# Fitting an antibody to the loops and strands of a BIG2 domain

The antibody Fv studied here covers two neighbouring patches on a BIG2 domain-containing protein from Bifidobacterium. Its heavy chain sits mainly over a short polar loop bearing both an acidic and a basic side chain. Its light chain lies along a strand and the loop that follows, where acidic residues mingle with threonines and valines.

Target sequence: MTAVAVTAADGNTKPSVVQGATLALKATATHADETTVDVTMQATFSSKDVGVATVDGRTLTAVKAGSARITASYGGATSPDFAVTVTAPSS

Starting antibody: VH: EVQLVQSGAEVKKPGASVKVSCKASGYSFTNYDIHWVRQAPGQGLEWIGGIELDQGRKIYRRKFQGRVTMTADTSTSTVYMELSSLRSEDTAVYYCARTYYDAFAYWGQGTLVTVSS VL: DVQVTQSPSSLSASVGDRVTITCRSSQSLLGVSGTNVLSWYLHKPGKAPQLLIYEASNRFSGVPDRFSGSGSGTDFTLTISSLQPEDFATYYCMQHLDLRRTFGQGTKVEIK

Here is the predicted structure of the unmutated complex.
């Protein structure tokens, strides 16, 4: 059994990213024996909210203020939604 | 700035339990994980376990399974570690630490727990 | 479980010396994504440990340039290029290949 989870690269589970900026993503697989493996280079990342944030490879680009749901797929498993908040630029 | 502030020193008898607190500030509490590490006199660092604050998963070093419980109170941004059935070899300084790239980047000041008869 | 072993257990050095500490893992710490899941810490009695290096080679914020990490797979090195008075401490490596962490036994760096 394998579970997959997405975070920001530094481990942040609920990041905020200003519009126009990028965020490095990380995917972690956890096996039944409780081993964890960084699968970032092997996972497929997807955005469910491409109007808010897009993903190219393992990099998220913040497009428009809002909340984006990101997933990763690895080894036949898909992660739960990972929420990224995109904020408007400060004036 | 990220700060972890731990509860004060404890003196306990063998067989008792101890519960150490770790209050976090300077970041959104559930965004990162908290782990516990101890150092007994004359010994190196020993990882005890951790709690993933987003989803509540707890992982303990095998030798502590059944004796350690980690909990969190999000309303106070505080993690607790409770160690039961204390023995003299549990005398140590106990640290909480917050992760960054899965390393321990931010540490509490330490809590001395002394177990003596 | 994954074991990590440091060498040497202790050393004596003078201010200005180059110091090298090694950490050897029982299993490769090179993840499938190309990152090494190893970190280095400095610890002085009465103080909390301090993170020096994460992912084998990245200096944590505020860590002086004289500290560097290198290596991949099973063999890793912490180098202090020019030892300063504040660097006399015990150094630890730690692996996080699985959910459970393991520290090396420590390397005490003492003034000569």

Every structure and effect described here comes from a computational prediction, and none is measured. Antibody residues carry H: or L: for the heavy or light chain, and residues without a prefix belong to the target. Numbering runs sequentially along each chain and follows no antibody scheme. Each variant makes one swap in the incumbent, the best design so far, and is compared with it.

## CDR-L3 on the strand and CDR-H2 beside Lys14

If the antibody undergoes L:L97D, its complex with the target is predicted to form far less readily. L:Leu97 only grazes Thr36, yet with aspartate there the antibody has no reliable modelled placement. So slight a contact does not explain the loss, though the leucine may help support CDR-L3 itself.

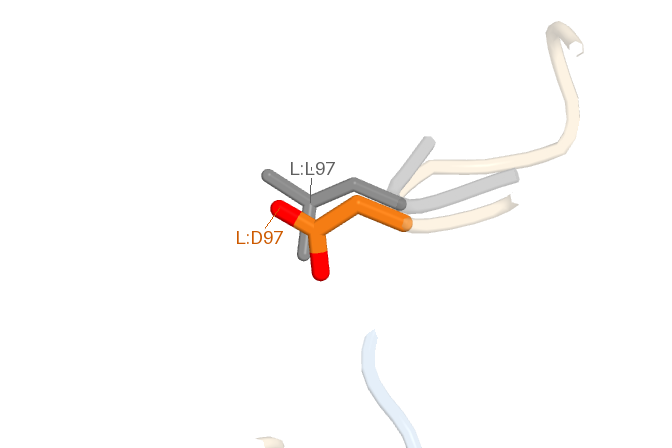
Close-up of L:L97D, with the old side chain gray and the new one orange; target residues, blue in these close-ups, are too distant to be drawn here. Dashes in these pictures mark polar contacts in a single prediction; only those that persist from model to model count as bonds in the text.

Carrying L:L99R, the antibody is predicted to bind better than the incumbent, and the swap is kept. L:Leu99 rests against Glu34 and Thr36. Arginine preserves the Thr36 contact and forms a salt bridge with Glu34, suggesting that a polar side chain suits this acidic spot better than a purely hydrophobic one.

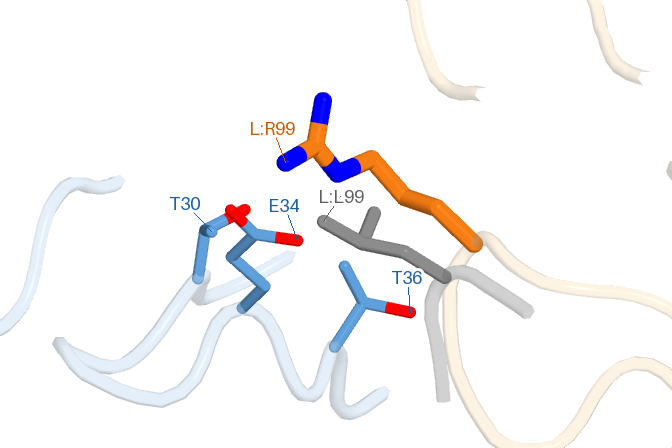
L:L99R with target residues Thr30, Glu34 and Thr36.

H:D54Y makes predicted binding far weaker. H:Asp54, in CDR-H2, lies against Thr13 and pairs its charge with Lys14. The tyrosine variant settles into no dependable arrangement, perhaps because an aromatic ring needs more room than this site offers.

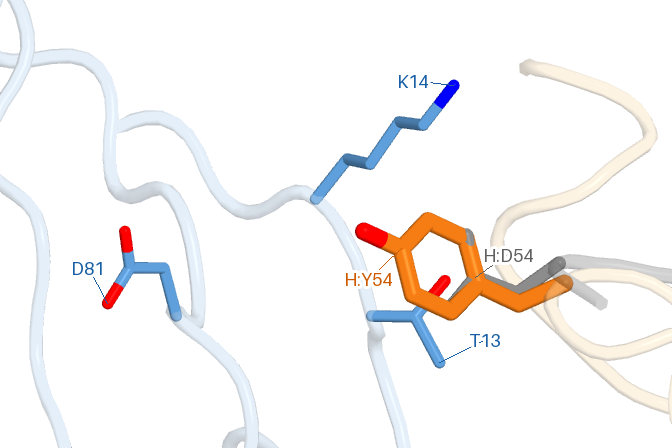
H:D54Y with target residues Thr13, Lys14 and Asp81.

With L:R99H, computed affinity is about unchanged, and arginine stays. Histidine gives up the Glu34 salt bridge and only brushes Thr36. The bridge therefore seems dispensable, and arginine's advantage over leucine may owe more to polarity in general than to one charge pair.

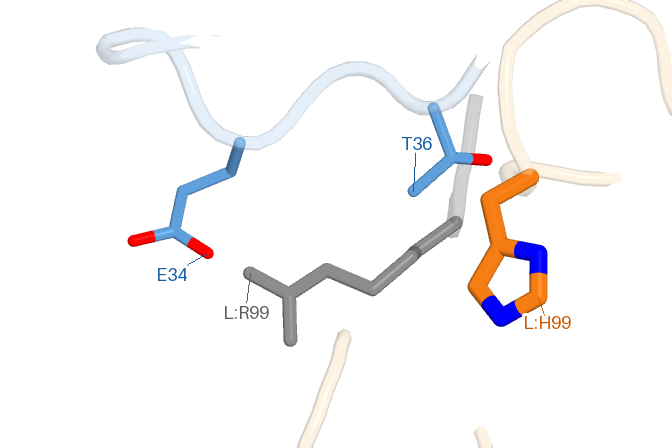
L:R99H with target residues Glu34 and Thr36.

If the antibody takes on H:D54K, the complex is expected to form far less readily. The aspartate that pairs with Lys14 becomes a long, positive side chain, and no trustworthy bound structure emerges. Repulsion from Lys14 and crowding near Thr13 are both plausible causes.

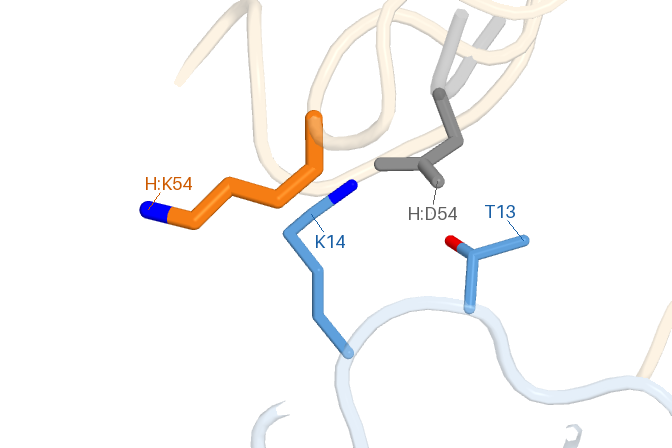
H:D54K with target residues Thr13 and Lys14.

## CDR-L1 and the heavy-chain loops

Carrying L:V32L, the antibody binds better than the incumbent in the prediction, so this variant takes over. L:Val32, in CDR-L1, touches Val39 and Gln42. Leucine leans on Val37 instead, while a backbone hydrogen bond to Gln42 persists. Its extra reach probably gives a closer fit to this hydrophobic part of the strand.

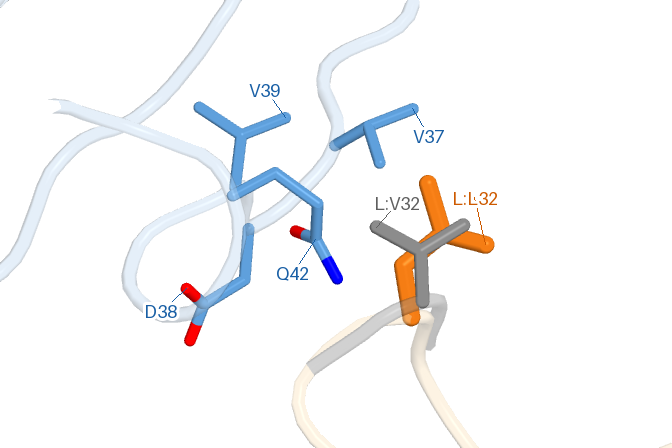
L:V32L with target residues Val37, Asp38, Val39 and Gln42.

H:N31D weakens modelled binding. H:Asn31, in CDR-H1, nestles against Asn12 and hydrogen-bonds to it, with backbone hydrogen bonds tying it to Thr13. Aspartate retains everything except the bond to Asn12. The two side chains have nearly the same shape, so the likely cost is losing the amide's hydrogen-bond donor or adding a negative charge.

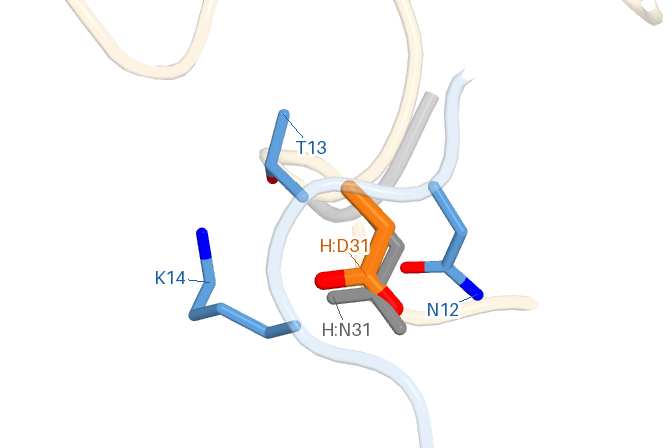
H:N31D with target residues Asn12, Thr13 and Lys14.

With H:N31V, predicted affinity falls steeply, and the antibody's position on the target becomes uncertain. Valine's side chain cannot hydrogen-bond to Asn12. It also branches close to the main chain, which may disturb the Thr13 bonds that aspartate preserves.

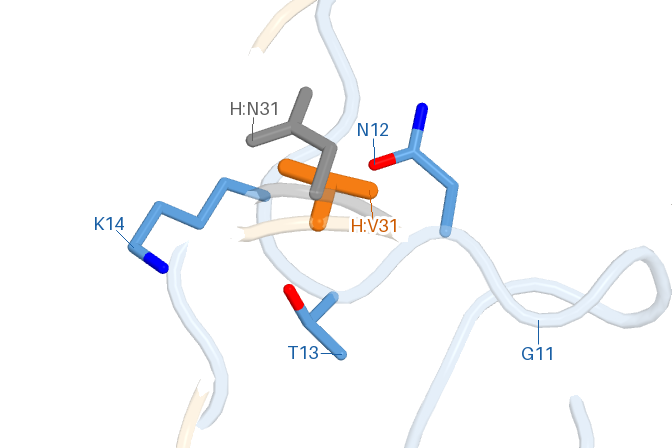
H:N31V laid onto the incumbent's pose, with target residues Gly11, Asn12, Thr13 and Lys14.

If the antibody undergoes H:Y100F, the complex is predicted to form about as readily, and tyrosine stays. Both rings lie against Asp10 from this CDR-H3 position. The ring evidently supplies the contact, with little help from the hydroxyl.

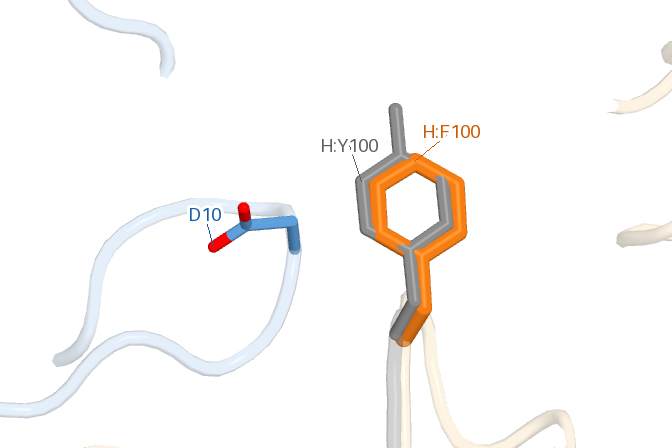
H:Y100F with target residue Asp10.

Carrying H:Y32L, the antibody is expected to bind far worse than the incumbent. H:Tyr32, in CDR-H1, spreads across Asp10, Gly11 and Asn12 and hydrogen-bonds to Asp10 and Asn12. Leucine yields no convincing complex. It lacks both the flat ring and the hydroxyl, so this swap cannot tell us which matters more.

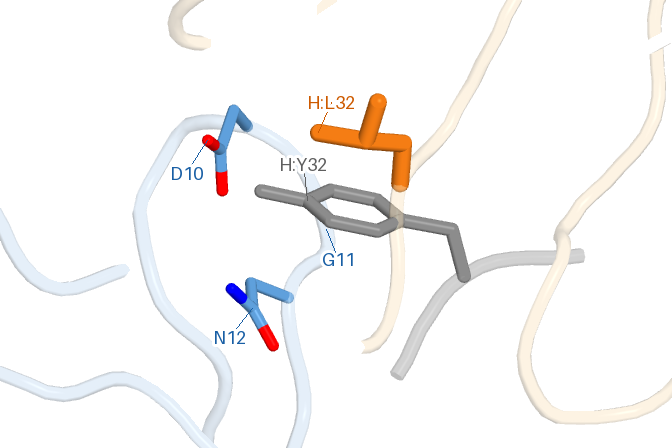
H:Y32L with target residues Asp10, Gly11 and Asn12.

H:D54S makes little difference to predicted binding, and the incumbent keeps aspartate. Serine still touches Thr13 but gives up the Lys14 salt bridge. Across the interface, L:Ser33 also loses its hydrogen bonds to the backbone of Asp38, Thr40 and Met41. Set beside tyrosine and lysine, serine suggests that small size matters more here than negative charge.

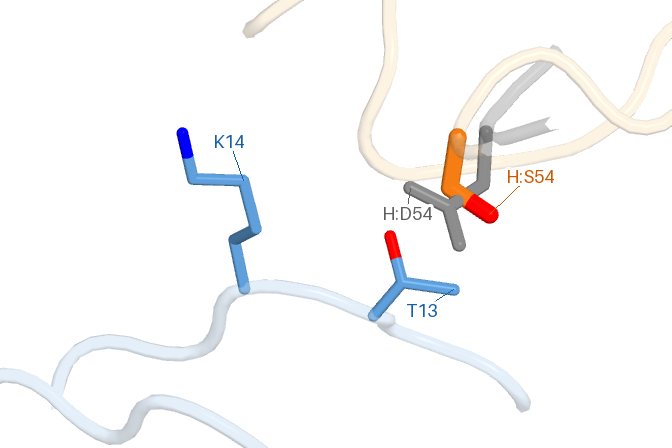
H:D54S with target residues Thr13 and Lys14.

## CDR-L1 around Val37 and Asp38

With L:L32Q, computed affinity drops. Glutamine touches Val37 and Gln42, but leucine's backbone hydrogen bond to Gln42 is gone, as are the bonds from L:Ser33 to the target backbone. Those serine bonds also vanish in the previous variant without evident cost. The likelier causes are thus the missing Gln42 bond and a polar amide placed against Val37.

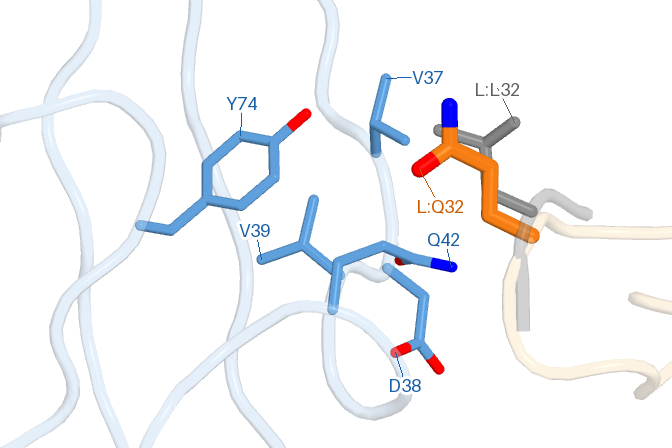
L:L32Q with target residues Val37, Asp38, Val39, Gln42 and Tyr74.

If the antibody takes on L:G31T, the complex is predicted to form more readily, and this variant becomes the incumbent. L:Gly31 makes no lasting contact with the target, whereas threonine reaches Asp38 and rests against it. Replacing a flexible glycine may also steady CDR-L1.

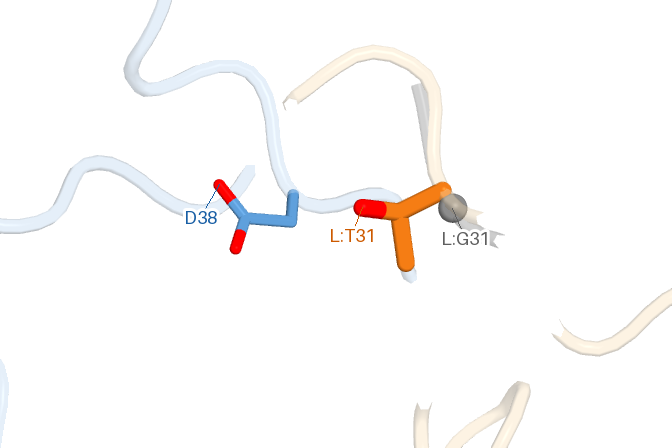
L:G31T with target residue Asp38.

## Contacts along the target's backbone

Carrying H:Y101K, the antibody is predicted to bind far worse than the incumbent. H:Tyr101, in CDR-H3, covers Ala9 and Asp10, and its main chain hydrogen-bonds to that of Asp10. With lysine, the binding mode is unresolved. Lysine could in principle make the same main-chain bond, so losing the broad ring or introducing a charge is the more probable problem.

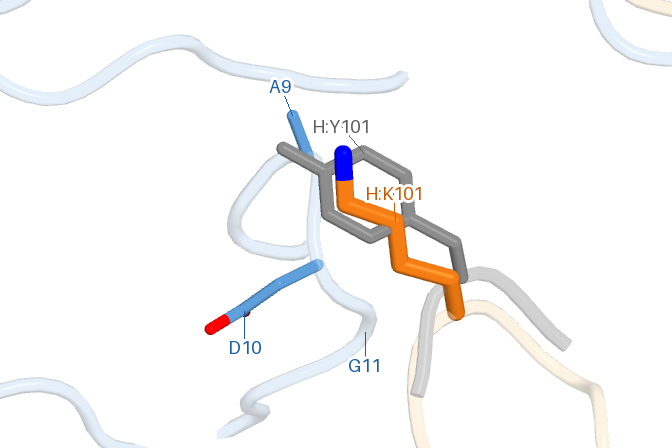
H:Y101K with target residues Ala9, Asp10 and Gly11.

L:S33F makes modelled binding far weaker. L:Ser33 tucks against Met41 and hydrogen-bonds to the Asp38 side chain and to the backbone of Asp38, Thr40 and Met41. The phenylalanine variant cannot be placed with any certainty. A large ring with no hydroxyl probably cannot fit where serine approaches the target so closely.

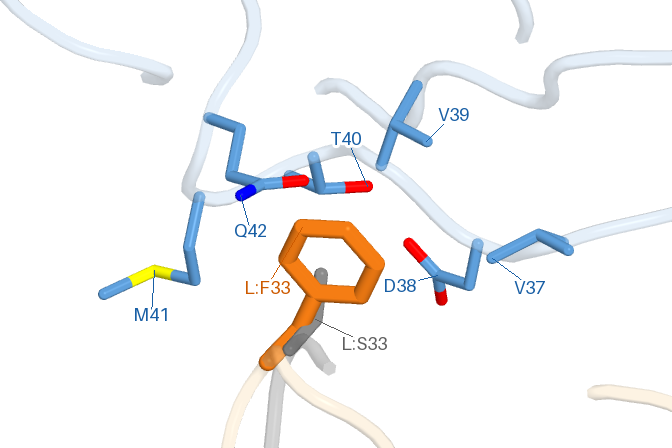
L:S33F with target residues Val37 through Gln42.

With H:N31R, expected affinity falls sharply, leaving no well-defined complex. In this incumbent, H:Asn31 bonds to the backbone of Lys14 as well as to Asn12 and Thr13. Arginine can donate hydrogen bonds too, but it is probably too long for this compact network and brings positive charge near Lys14.

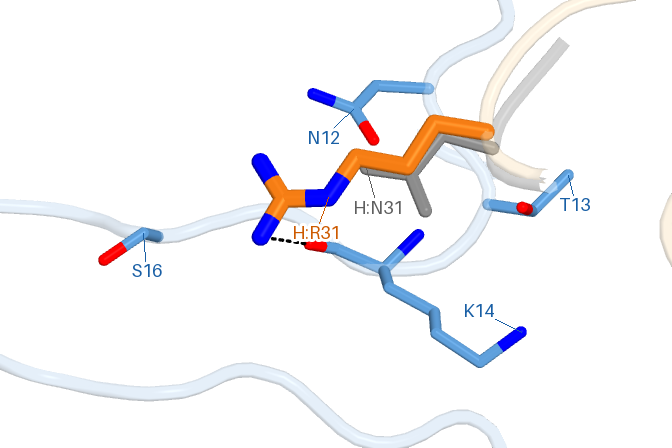
H:N31R with target residues Asn12, Thr13, Lys14 and Ser16.

## Beside the charges of Lys14 and Glu34

If the antibody undergoes H:T30R, the complex is predicted to form less readily. H:Thr30, in CDR-H1, has a backbone hydrogen bond to Thr13 and another hydrogen bond to Lys14. Arginine keeps the first but trades the second for a positive charge close to the lysine, which presumably repels it.

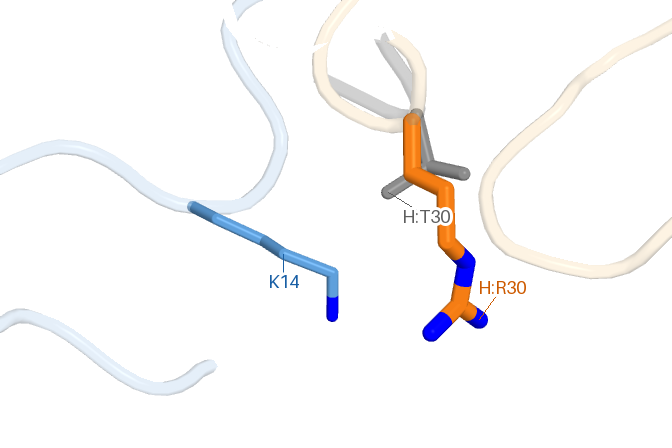
H:T30R with target residue Lys14.

Carrying L:R100K, the antibody is predicted to bind better than the incumbent, and the swap is kept. L:Arg100, in CDR-L3, forms a salt bridge with Glu34 in the starting design but hardly reaches it in the incumbent. Lysine has no persistent target contact of its own, while nearby L:Asp98 gains a hydrogen bond to the Thr36 backbone. The benefit may be indirect, arising from how the loop settles on the strand.

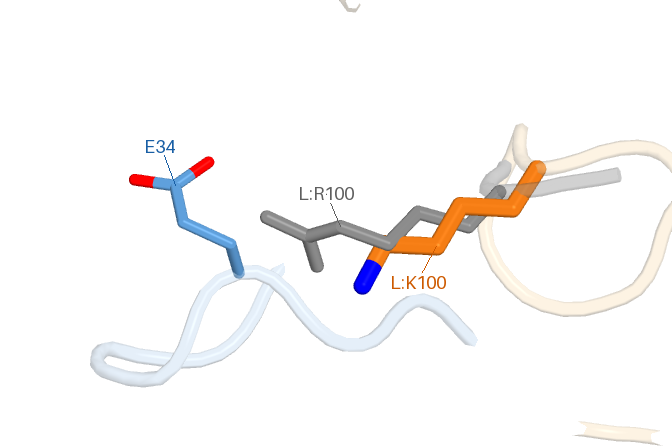
L:R100K with target residue Glu34.

## The whole interface

The best design overall carries L:G31T + L:V32L + L:L99R + L:R100K. It is predicted to bind far better than the start, and its interface is modelled with confidence. In this complex L:Arg99 hydrogen-bonds to Thr30 and touches Thr36 without bridging to Glu34, another sign that the charge pair is optional.

Final antibody: VH: EVQLVQSGAEVKKPGASVKVSCKASGYSFTNYDIHWVRQAPGQGLEWIGGIELDQGRKIYRRKFQGRVTMTADTSTSTVYMELSSLRSEDTAVYYCARTYYDAFAYWGQGTLVTVSS VL: DVQVTQSPSSLSASVGDRVTITCRSSQSLLTLSGTNVLSWYLHKPGKAPQLLIYEASNRFSGVPDRFSGSGSGTDFTLTISSLQPEDFATYYCMQHLDRKRTFGQGTKVEIK

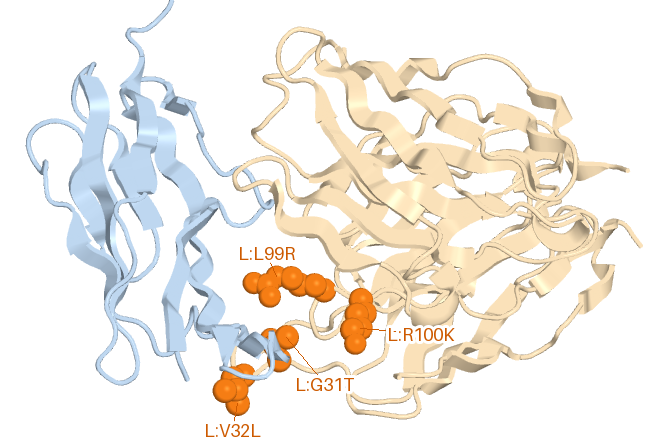
The whole final complex, with the target pale blue, the antibody pale orange and the side chains that differ from the start as orange spheres.

On the target loop from Ala9 to Lys14, the predictions favor keeping the heavy chain's close fit: asparagine at H:31, tyrosines at H:32 and H:101, and threonine at H:30. There is some freedom at H:100, where either tyrosine or phenylalanine serves, and at H:54, where a small aspartate or serine does.

Along the strand and loop from Glu34 to Gln42, they favor threonine at L:31 against Asp38, hydrophobic leucine at L:32 against Val37, and a small serine at L:33 beside the target backbone. In CDR-L3 they prefer leucine at L:97, polar arginine or histidine at L:99, and lysine at L:100.

The changes to avoid, on these predictions, are positive charge near Lys14, bulk at H:54 or L:33, removal of the rings at H:32 or H:101, replacement of H:Asn31 even by the similarly shaped aspartate, and an acidic residue at L:97, however little that position touches the target.